# Mutations at the interface of a nanobody and a sulfurtransferase

An aspartate on a helix of the target, a sulfurtransferase, sat at the centre of the binding site, where the nanobody's CDR2 and CDR3 loops converged on its negative charge. All structures and binding outcomes described here were computed, not measured.

Target sequence: MLMVDGVVLETSADGFLRDARQWDQKVAEELARSCGIELCPAHWEILLFIRDYYFQFQHLPNARMFASAIRKKLGEDKAGSRYLQKLFPDGPLKYACKLAGLPKPPTCL

Starting nanobody sequence: QVQLVESGGGLVQAGGSLRLACIASGRTSSIYGYAWFRQAPGKEREFVAAIYSSVDLTYYGESVKGRFTISRDNAKNTVYLQMNRLKPEDTAVYFCAARLSSSGPITDPSSYDFWGQGTQVTVSS

Co-folded model of the target and the binder:
């Protein structure tokens, strides 16, 4: 469960928002706080981008598609694993989806 | 709540350029993003371009990519559409739209909460 402005929002056991349409800036900030992340403009452009991807295509990218889509839309320097791991430690796609209020991406390996 | 007023429409010859402006007023701090849509007579509203209010993220419809540029000036609460190399097929009423959330497809009119009244663009051959 996640509390934002006195409203309780449902999350999975590992902290993923159950309803992506309940997401807004305050929800994103509380999800990020629960992961020890302070959102900056670099985070926001990735979060908004992956939400646009999800709602436009009605599915999540895999990790390779995620990096490729970022490269095409935001540029080569923002698609690198070092850059993305700095913003989203311990699995950039997973944490980008979590903080963007999207479903948990399928786990490989 | 939020009002949007378009300006800059008019008659222009094919190959020419035109710049549209959309001035937002009211609770503009709640706006996630802006878009331009257009509607020709007898056709459905077509996505033209979109921009976020807080990040440099833009999208374009395939028919205008490379010819049109969306931009914003947050200090003036204004969004612009620069239209170059205009074609008669660009003739339409152009609408400015604003959305309060990112919970729908950016190209779908149903994702947008506020709309201007539109400005006519006519491209003569």
């Amino acid at each position: 469960m996640l509390m934002v402005d006195g409203v309780v929002l449902e999350t999975s056991a590992d902290g993923f928002l159950r309803d992506a349409r309940q997401w807004d800036q305050k929800v994103a900030e509380e999800l990020a706080r629960s992961c020890g992340i302070e959102l900056c403009p670099a985070h926001w452009e990735i979060l908004l981008f992956i939400r646009d991807y999800y709602f436009q295509f009605q599915h999540l990218p895999n990790a390779r598609m995620f990096a490729s889509a970022i490269r095409k839309k935001l540029g080569e320097d923002k698609a690198g694993s070092r850059y993305l791991q700095k913003l989203f430690p311990d699995g950039p796609l997973k944490y980008a989806c979590k903080l963007a209020g999207l479903p948990k991406p399928p786990t490989c390996l | 709540q939020v009002q949007l007023v378009e300006s800059g429409g008019g008659l222009v010859q094919a190959g020419g350029s035109l710049r549209l402006a959309c001035i937002a007023s009211g609770r503009t701090s709640s706006i996630y993003g802006y878009a331009w849509f257009r509607q020709a007579p007898g056709k459905e509203r077509e996505f033209v371009a979109a921009i976020y209010s807080s990040v440099d993220l833009t999208y374009y419809g395939e028919s205008v990519k490379g010819r049109f540029t969306i931009s914003r000036d947050n200090a003036k609460n204004t969004v612009y559409l620069q239209m170059n190399r205009l074609k008669p097929e660009d003739t339409a009423v152009y609408f400015c739209a604003a959305r309060l959330s990112s919970s729908g497809p950016i190209t779908d009119p149903s994702s947008y909460d506020f709309w201007g009244q539109g400005t006519q663009v006519t491209v003569s051959s």

Residues were numbered sequentially along each chain, not by an antibody convention. In the starting design, that aspartate, Asp52, accepted hydrogen bonds from binder Tyr52 and Tyr59 and formed a salt bridge with binder Arg99. Nearby, target Leu48 and Phe49 offered a nonpolar surface. Each variant was built on, and compared with, the best design so far, called the reference.

## Variant 1

Binder leucine 57 was mutated to isoleucine, tyrosine 59 to glutamate, glycine 104 to alanine and proline 105 to lysine. Leu57 had rested on target Phe49 and Lys73, Tyr59 had engaged Asp52 and Lys73, and the other two had grazed Phe55. Introduced into the reference, these mutations produced a large loss in predicted binding. No reliable pose emerged. Glutamate may have been repelled by target Asp52, although its effect was not isolated.

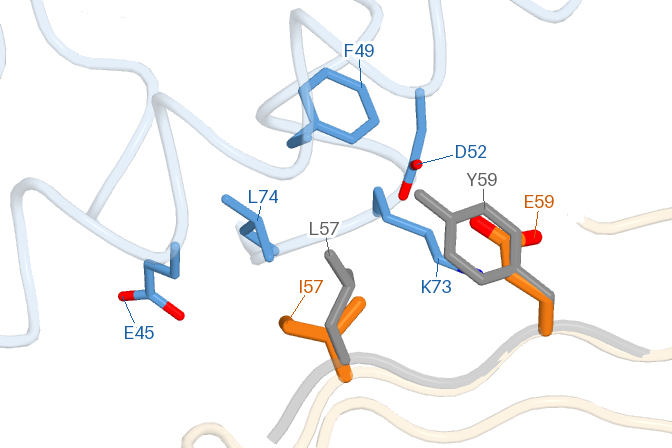
Leucine 57 to isoleucine and tyrosine 59 to glutamate, overlaid on the earlier pose, with old side chains gray, new ones orange and target Phe49, Asp52 and Lys73 blue. Each close-up shows one of several predicted models, with close polar atoms joined by dashes; the description keeps to bonds found in a majority of the models.

## Variant 2

In CDR3, glycine 104, which had only brushed target Phe55, was mutated to isoleucine. With this mutation, the binder was predicted to grip the target far worse. Isoleucine added no real packing, and hydrogen bonds to target Gln25 and Arg51 disappeared. The loop may need glycine's small size or backbone freedom to position its neighbours.

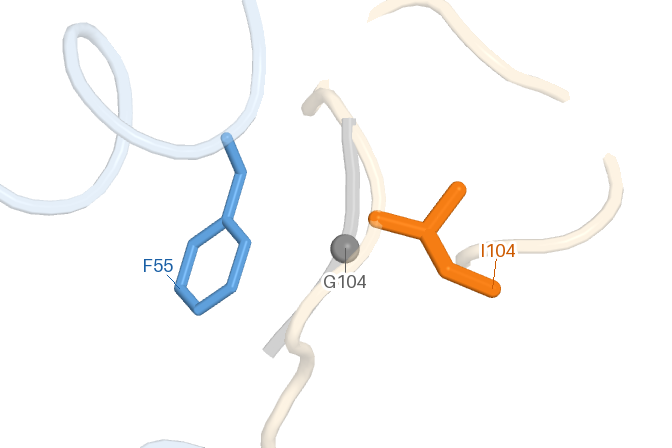
Glycine 104 to isoleucine, beside target Phe55.

## Variant 3

Threonine 107 in CDR3, a hydrogen-bond partner of target Gln56, was mutated to asparagine. For this variant, the predicted affinity improved, and it became the reference. Asn107 made no lasting target contact, but binder Pro105 now settled against target Phe55, suggesting an indirect benefit through loop shape.

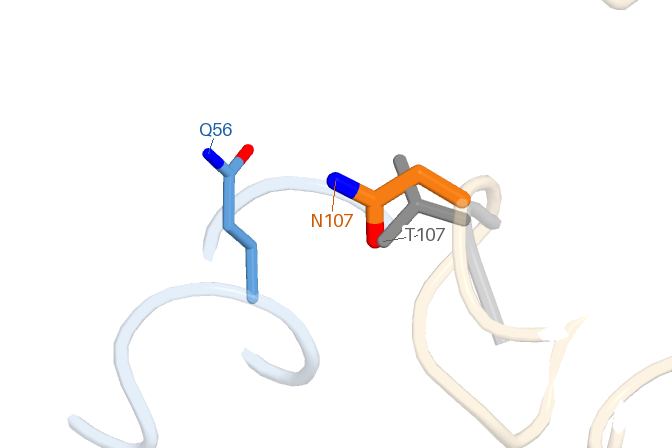
Threonine 107 to asparagine, beside target Gln56.

## Variant 4

Serine 102 in CDR3, which had hydrogen-bonded to target Arg51, was mutated to alanine. For modelled binding, the mutation was beneficial, and it was carried forward. Ala102 bonded to Arg51 through its backbone, so the hydroxyl appeared dispensable. A nonpolar side chain may have been easier to bury here.

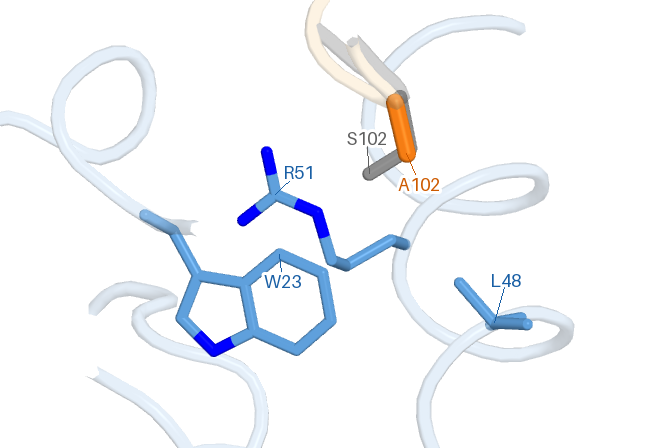
Serine 102 to alanine, with target Trp23, Leu48 and Arg51.

## Variant 5

Binder glycine 104, still at the edge of target Phe55, was mutated to arginine. This produced a large loss in predicted binding. Arginine merely skimmed target Arg21 and Phe55, while binder Tyr32 lost its packing on target Asp24. Charge repulsion was possible, but the similar result with isoleucine pointed more towards bulk or backbone strain.

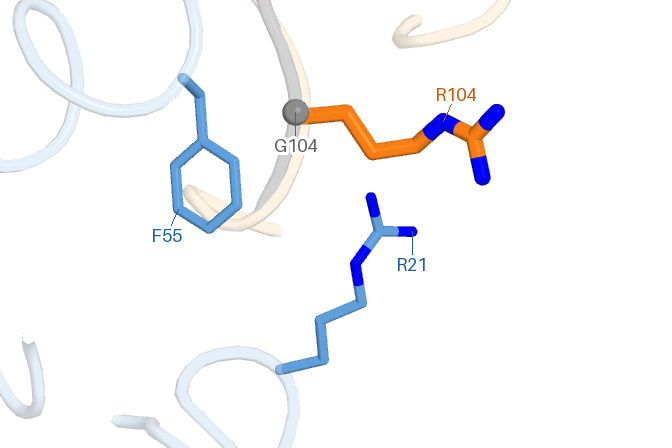
Glycine 104 to arginine, with target Arg21 and Phe55.

## Variant 6

Tyrosine 52 in CDR2 was mutated to phenylalanine. Its ring had lain against target Leu48 and Asp52, with its hydroxyl bonded to the latter. The binder was predicted to grip about the same, and the mutation was not kept. Phe52 retained the Leu48 contact, but neither it nor binder Tyr59 now hydrogen-bonded to target Asp52. New backbone bonds, from binder Ile106 to target Asp52 and binder Ser103 to target Arg21, may have compensated.

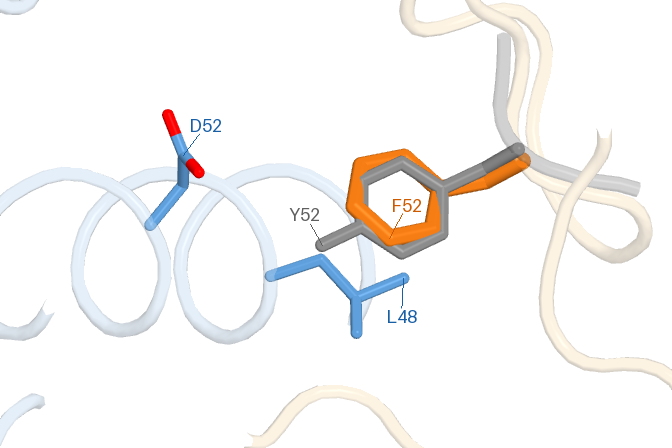
Tyrosine 52 to phenylalanine, with target Leu48 and Asp52.

## Variant 7

Binder tyrosine 52 was mutated to arginine, threonine 58 to alanine, tyrosine 59 to lysine and serine 103 to aspartate. On the target, the tyrosines had bonded to Asp52, the threonine's backbone to Lys73 and the serine to Arg51. The computed affinity declined sharply, and the binder could not be placed with confidence. Positive charges near Asp52 perhaps could not replace aromatic packing, though any of the mutations could have contributed.

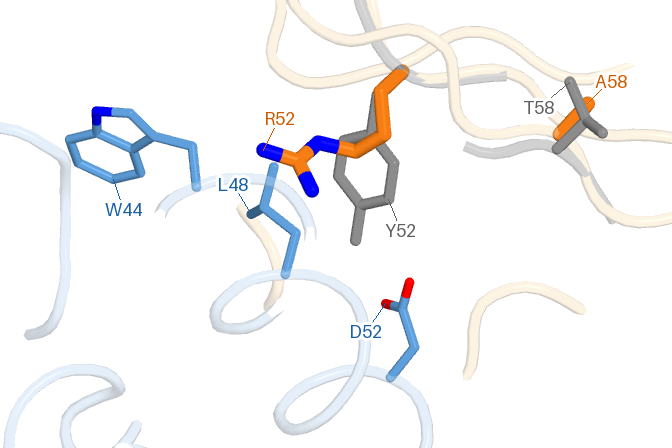
Tyrosine 52 to arginine and threonine 58 to alanine, overlaid on the earlier pose, with target Trp44, Leu48 and Asp52.

## Variant 8

Proline 105 in CDR3, seated against target Phe55, was mutated to valine. For predicted binding, this was detrimental. Valine contacted target Phe55 and Gln56, but other contacts shifted: despite some new packing, binder Tyr32 let go of target Asp24 and Gln25, and binder Val55 left target Trp44. Proline's rigid ring probably helped set the nanobody's orientation.

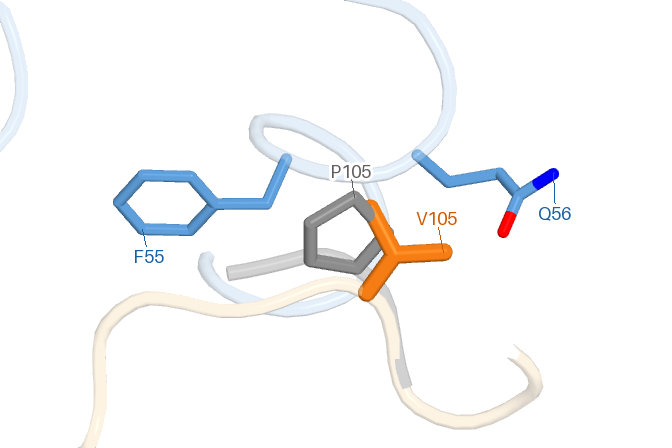
Proline 105 to valine, with target Phe55 and Gln56.

## Variant 9

Binder tyrosine 32 was mutated to asparagine, tyrosine 52 to tryptophan, serine 103 to lysine and glycine 104 to aspartate. The first three had bonded to target Gln25, Asp52 and Arg51, respectively, while the glycine lay near Phe55. Together, the mutations produced a large loss in expected binding. No dependable pose remained to explain it, although replacing Gly104 alone had already been costly.

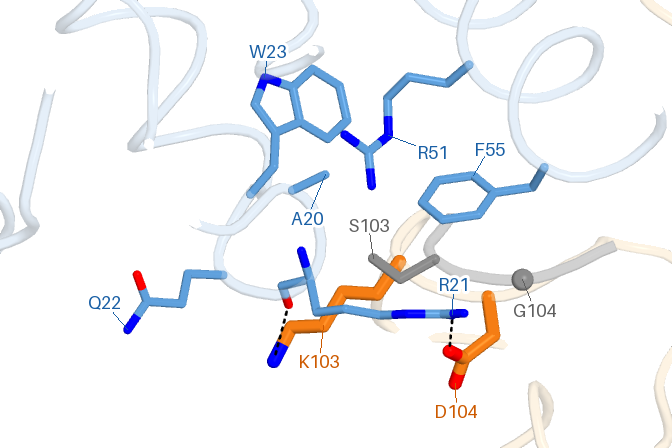
Serine 103 to lysine and glycine 104 to aspartate, with target Arg21, Trp23, Arg51 and Phe55.

## Variant 10

Binder tyrosine 52 was mutated to histidine, and tyrosine 59, serine 103 and proline 105 each to tryptophan. The tyrosines had flanked target Asp52, the serine had bonded to Arg51 and the proline had leaned on Phe55. With these mutations, the binder's modelled grip was far worse. Its placement was uncertain, and the large indole rings may have overcrowded the interface.

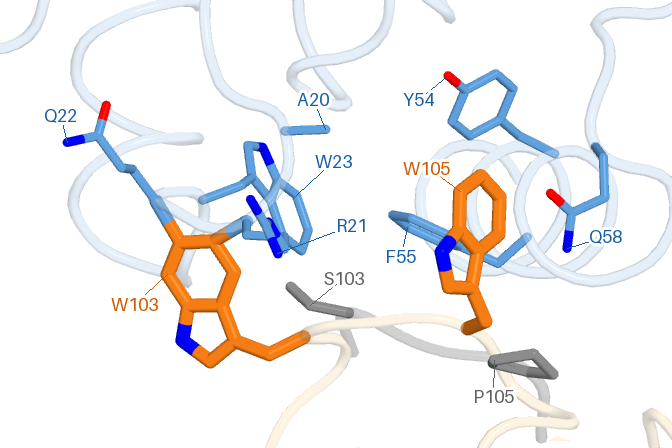
Serine 103 to tryptophan and proline 105 to tryptophan, with target Arg21, Trp23, Tyr54 and Phe55.

## Variant 11

Leucine 57 in CDR2, nestled among target Leu48, Phe49 and Lys73, was mutated to isoleucine, this time alone. For this variant, the predicted affinity declined steeply. Isoleucine contacted target Glu45 and Leu74 instead. Because the two side chains are isomers, shape was the likely cause: branching nearer the backbone seemed to prevent the same fit.

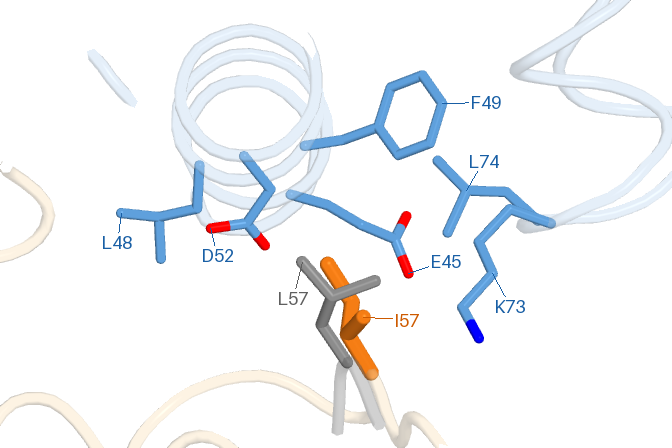
Leucine 57 to isoleucine, with target Glu45, Leu48, Phe49, Lys73 and Leu74.

## Variant 12

Binder leucine 57, with the same target partners, was next mutated to serine. For computed binding, this was strongly detrimental. No trustworthy pose was obtained. A short polar side chain presumably could not cover the nonpolar patch, again suggesting a need for leucine's particular fit.

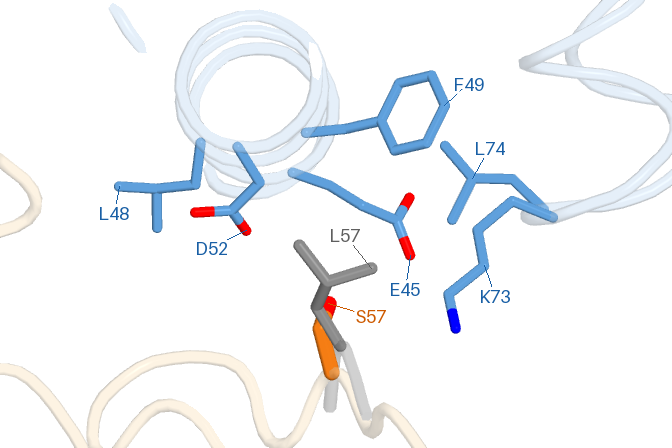
Leucine 57 to serine, overlaid on the earlier pose, with target Leu48, Phe49 and Lys73.

## Variant 13

Binder tyrosine 32 was mutated to serine, serine 54 to glycine, serine 103 to arginine and glycine 104 to threonine. Tyr32 had contacted target Asp24 and Gln25, and Ser103 target Arg21, Arg51 and Phe55, while the others made only glancing contact. Introduced into the reference, the set produced a loss in predicted binding. Arg103 formed a salt bridge with target Asp24 and bonded to the Trp23 backbone, but Ser32 and Gly54 held nothing steadily, and Thr104 only grazed target Phe55. The new interactions apparently did not repay the combined losses.

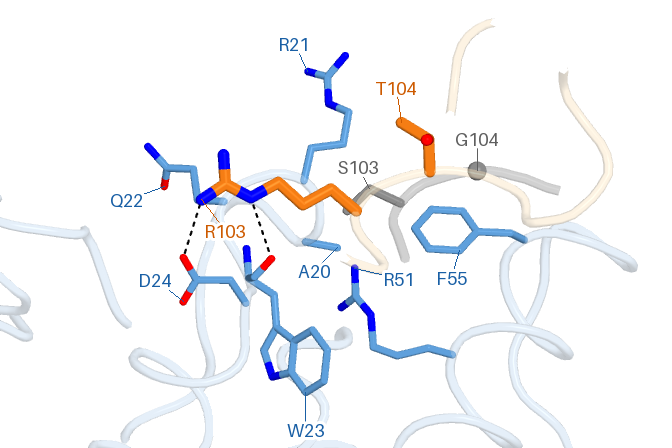
Serine 103 to arginine and glycine 104 to threonine, with target Trp23, Asp24, Arg51 and Phe55.

## Variant 14

Serine 54 in CDR2, which had scarcely reached target Leu48, was mutated to glutamate. The binder was expected to grip about the same, and the reference was unchanged. Glu54 found no stable partner, and binder Tyr32 lost its packing on target Asp24. This position was probably peripheral enough to tolerate a charge.

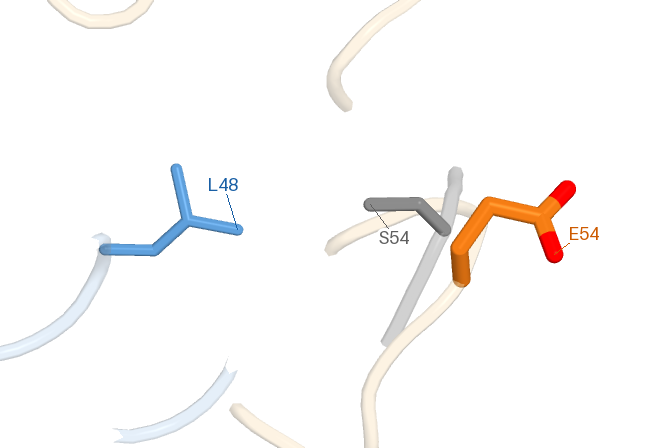
Serine 54 to glutamate, beside target Leu48.

## Variant 15

Binder glycine 33 was mutated to alanine, alanine 102 to valine, serine 103 to asparagine and serine 110 to alanine. Ala102 and Ser103 had bonded to target Arg51, with the serine also touching Arg21 and Phe55, whereas Gly33 and Ser110 had no persistent target contact. The predicted affinity improved, and this variant became the reference.

The bonds to Arg51 survived. Val102 added packing against target Trp23 and Arg51, and Asn103 left target Phe55 but gained a hydrogen bond to the Arg21 backbone. Neither new alanine engaged the target. The slightly larger side chains at 102 and 103 plausibly fitted more closely, but no mutation could be credited individually.

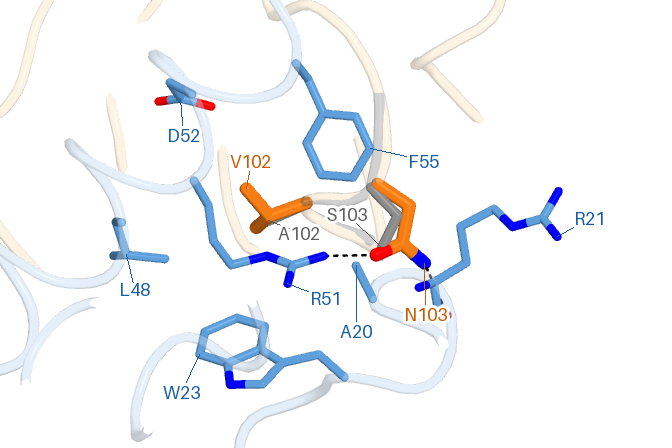
Alanine 102 to valine and serine 103 to asparagine, with target Arg21, Trp23 and Arg51.

## Variant 16

Binder tyrosine 52 was mutated to lysine, valine 102 to tyrosine, asparagine 103 to methionine and glycine 104 to leucine. Tyr52 had engaged target Leu48 and Asp52, and the CDR3 stretch had run along target Arg21, Trp23 and Arg51, brushing Phe55. For predicted binding, the combination was highly detrimental. With no credible pose, the cause remained open, but added bulk and lost hydrogen bonding were both plausible.

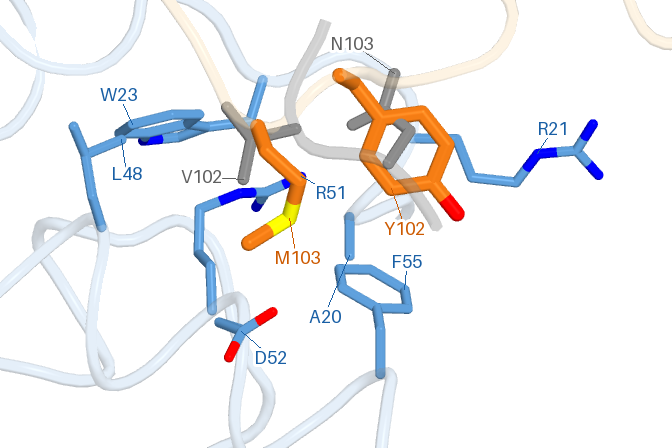
Valine 102 to tyrosine and asparagine 103 to methionine, with target Arg21, Trp23, Arg51 and Phe55.

## Variant 17

Tyrosine 32 in CDR1, hydrogen-bonded to the backbone of target Gln25, was mutated to leucine. Introduced into the reference, this produced a loss in modelled binding. Leucine made no sustained target contact, and binder Val102 shifted from target Trp23 to Asp52. Other new contacts appeared, but seemingly could not replace a tether that depended on tyrosine's reach and hydroxyl.

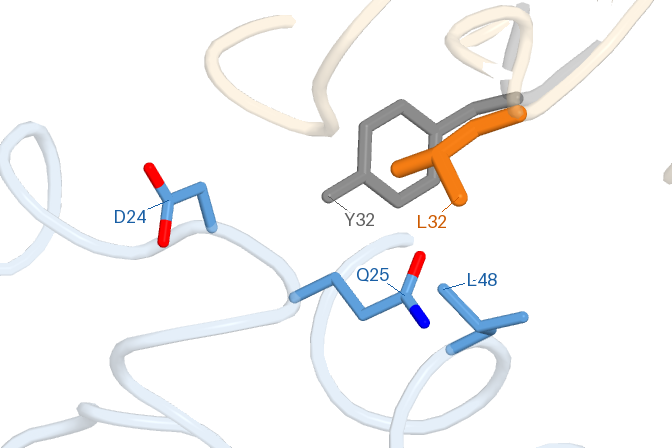
Tyrosine 32 to leucine, with target Asp24, Gln25 and Leu48.

## The final design

Variant 15 was the best overall, with far better predicted binding than the start. It carried glycine 33 to alanine, serine 102 to valine (by way of alanine), serine 103 to asparagine, threonine 107 to asparagine and serine 110 to alanine.

Final sequence: QVQLVESGGGLVQAGGSLRLACIASGRTSSIYAYAWFRQAPGKEREFVAAIYSSVDLTYYGESVKGRFTISRDNAKNTVYLQMNRLKPEDTAVYFCAARLSVNGPINDPASYDFWGQGTQVTVSS

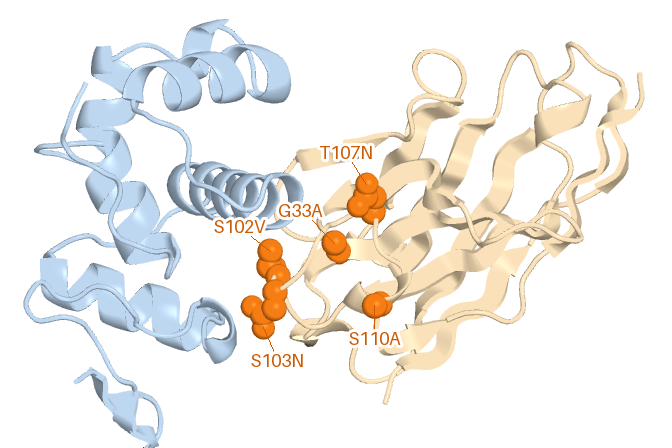
The final complex, with the target pale blue, the binder pale orange and side chains that differ from the start as orange spheres.

## What the target wants from a binder

In CDR2, the predictions favored leucine at 57, fitted against target Leu48, Phe49 and Lys73. The best design also kept binder Val55 on target Trp44 and Glu45, and surrounded target Asp52 with binder Tyr52, Tyr59 and Arg99, although phenylalanine was tolerated at 52. In CDR1, tyrosine was preferred at 32, where it reached the target's backbone.

In CDR3, the favored combination placed a small nonpolar residue at 102 and a compact, neutral hydrogen-bonding residue at 103, facing target Arg21, Trp23 and Arg51. Binder Gly104, Pro105 and Asn107 appeared to shape the loop against target Phe55.

The predictions argued against isoleucine or serine at binder position 57, bulk at 104, valine at 105, and replacing several established contact residues at once with charged or much larger ones.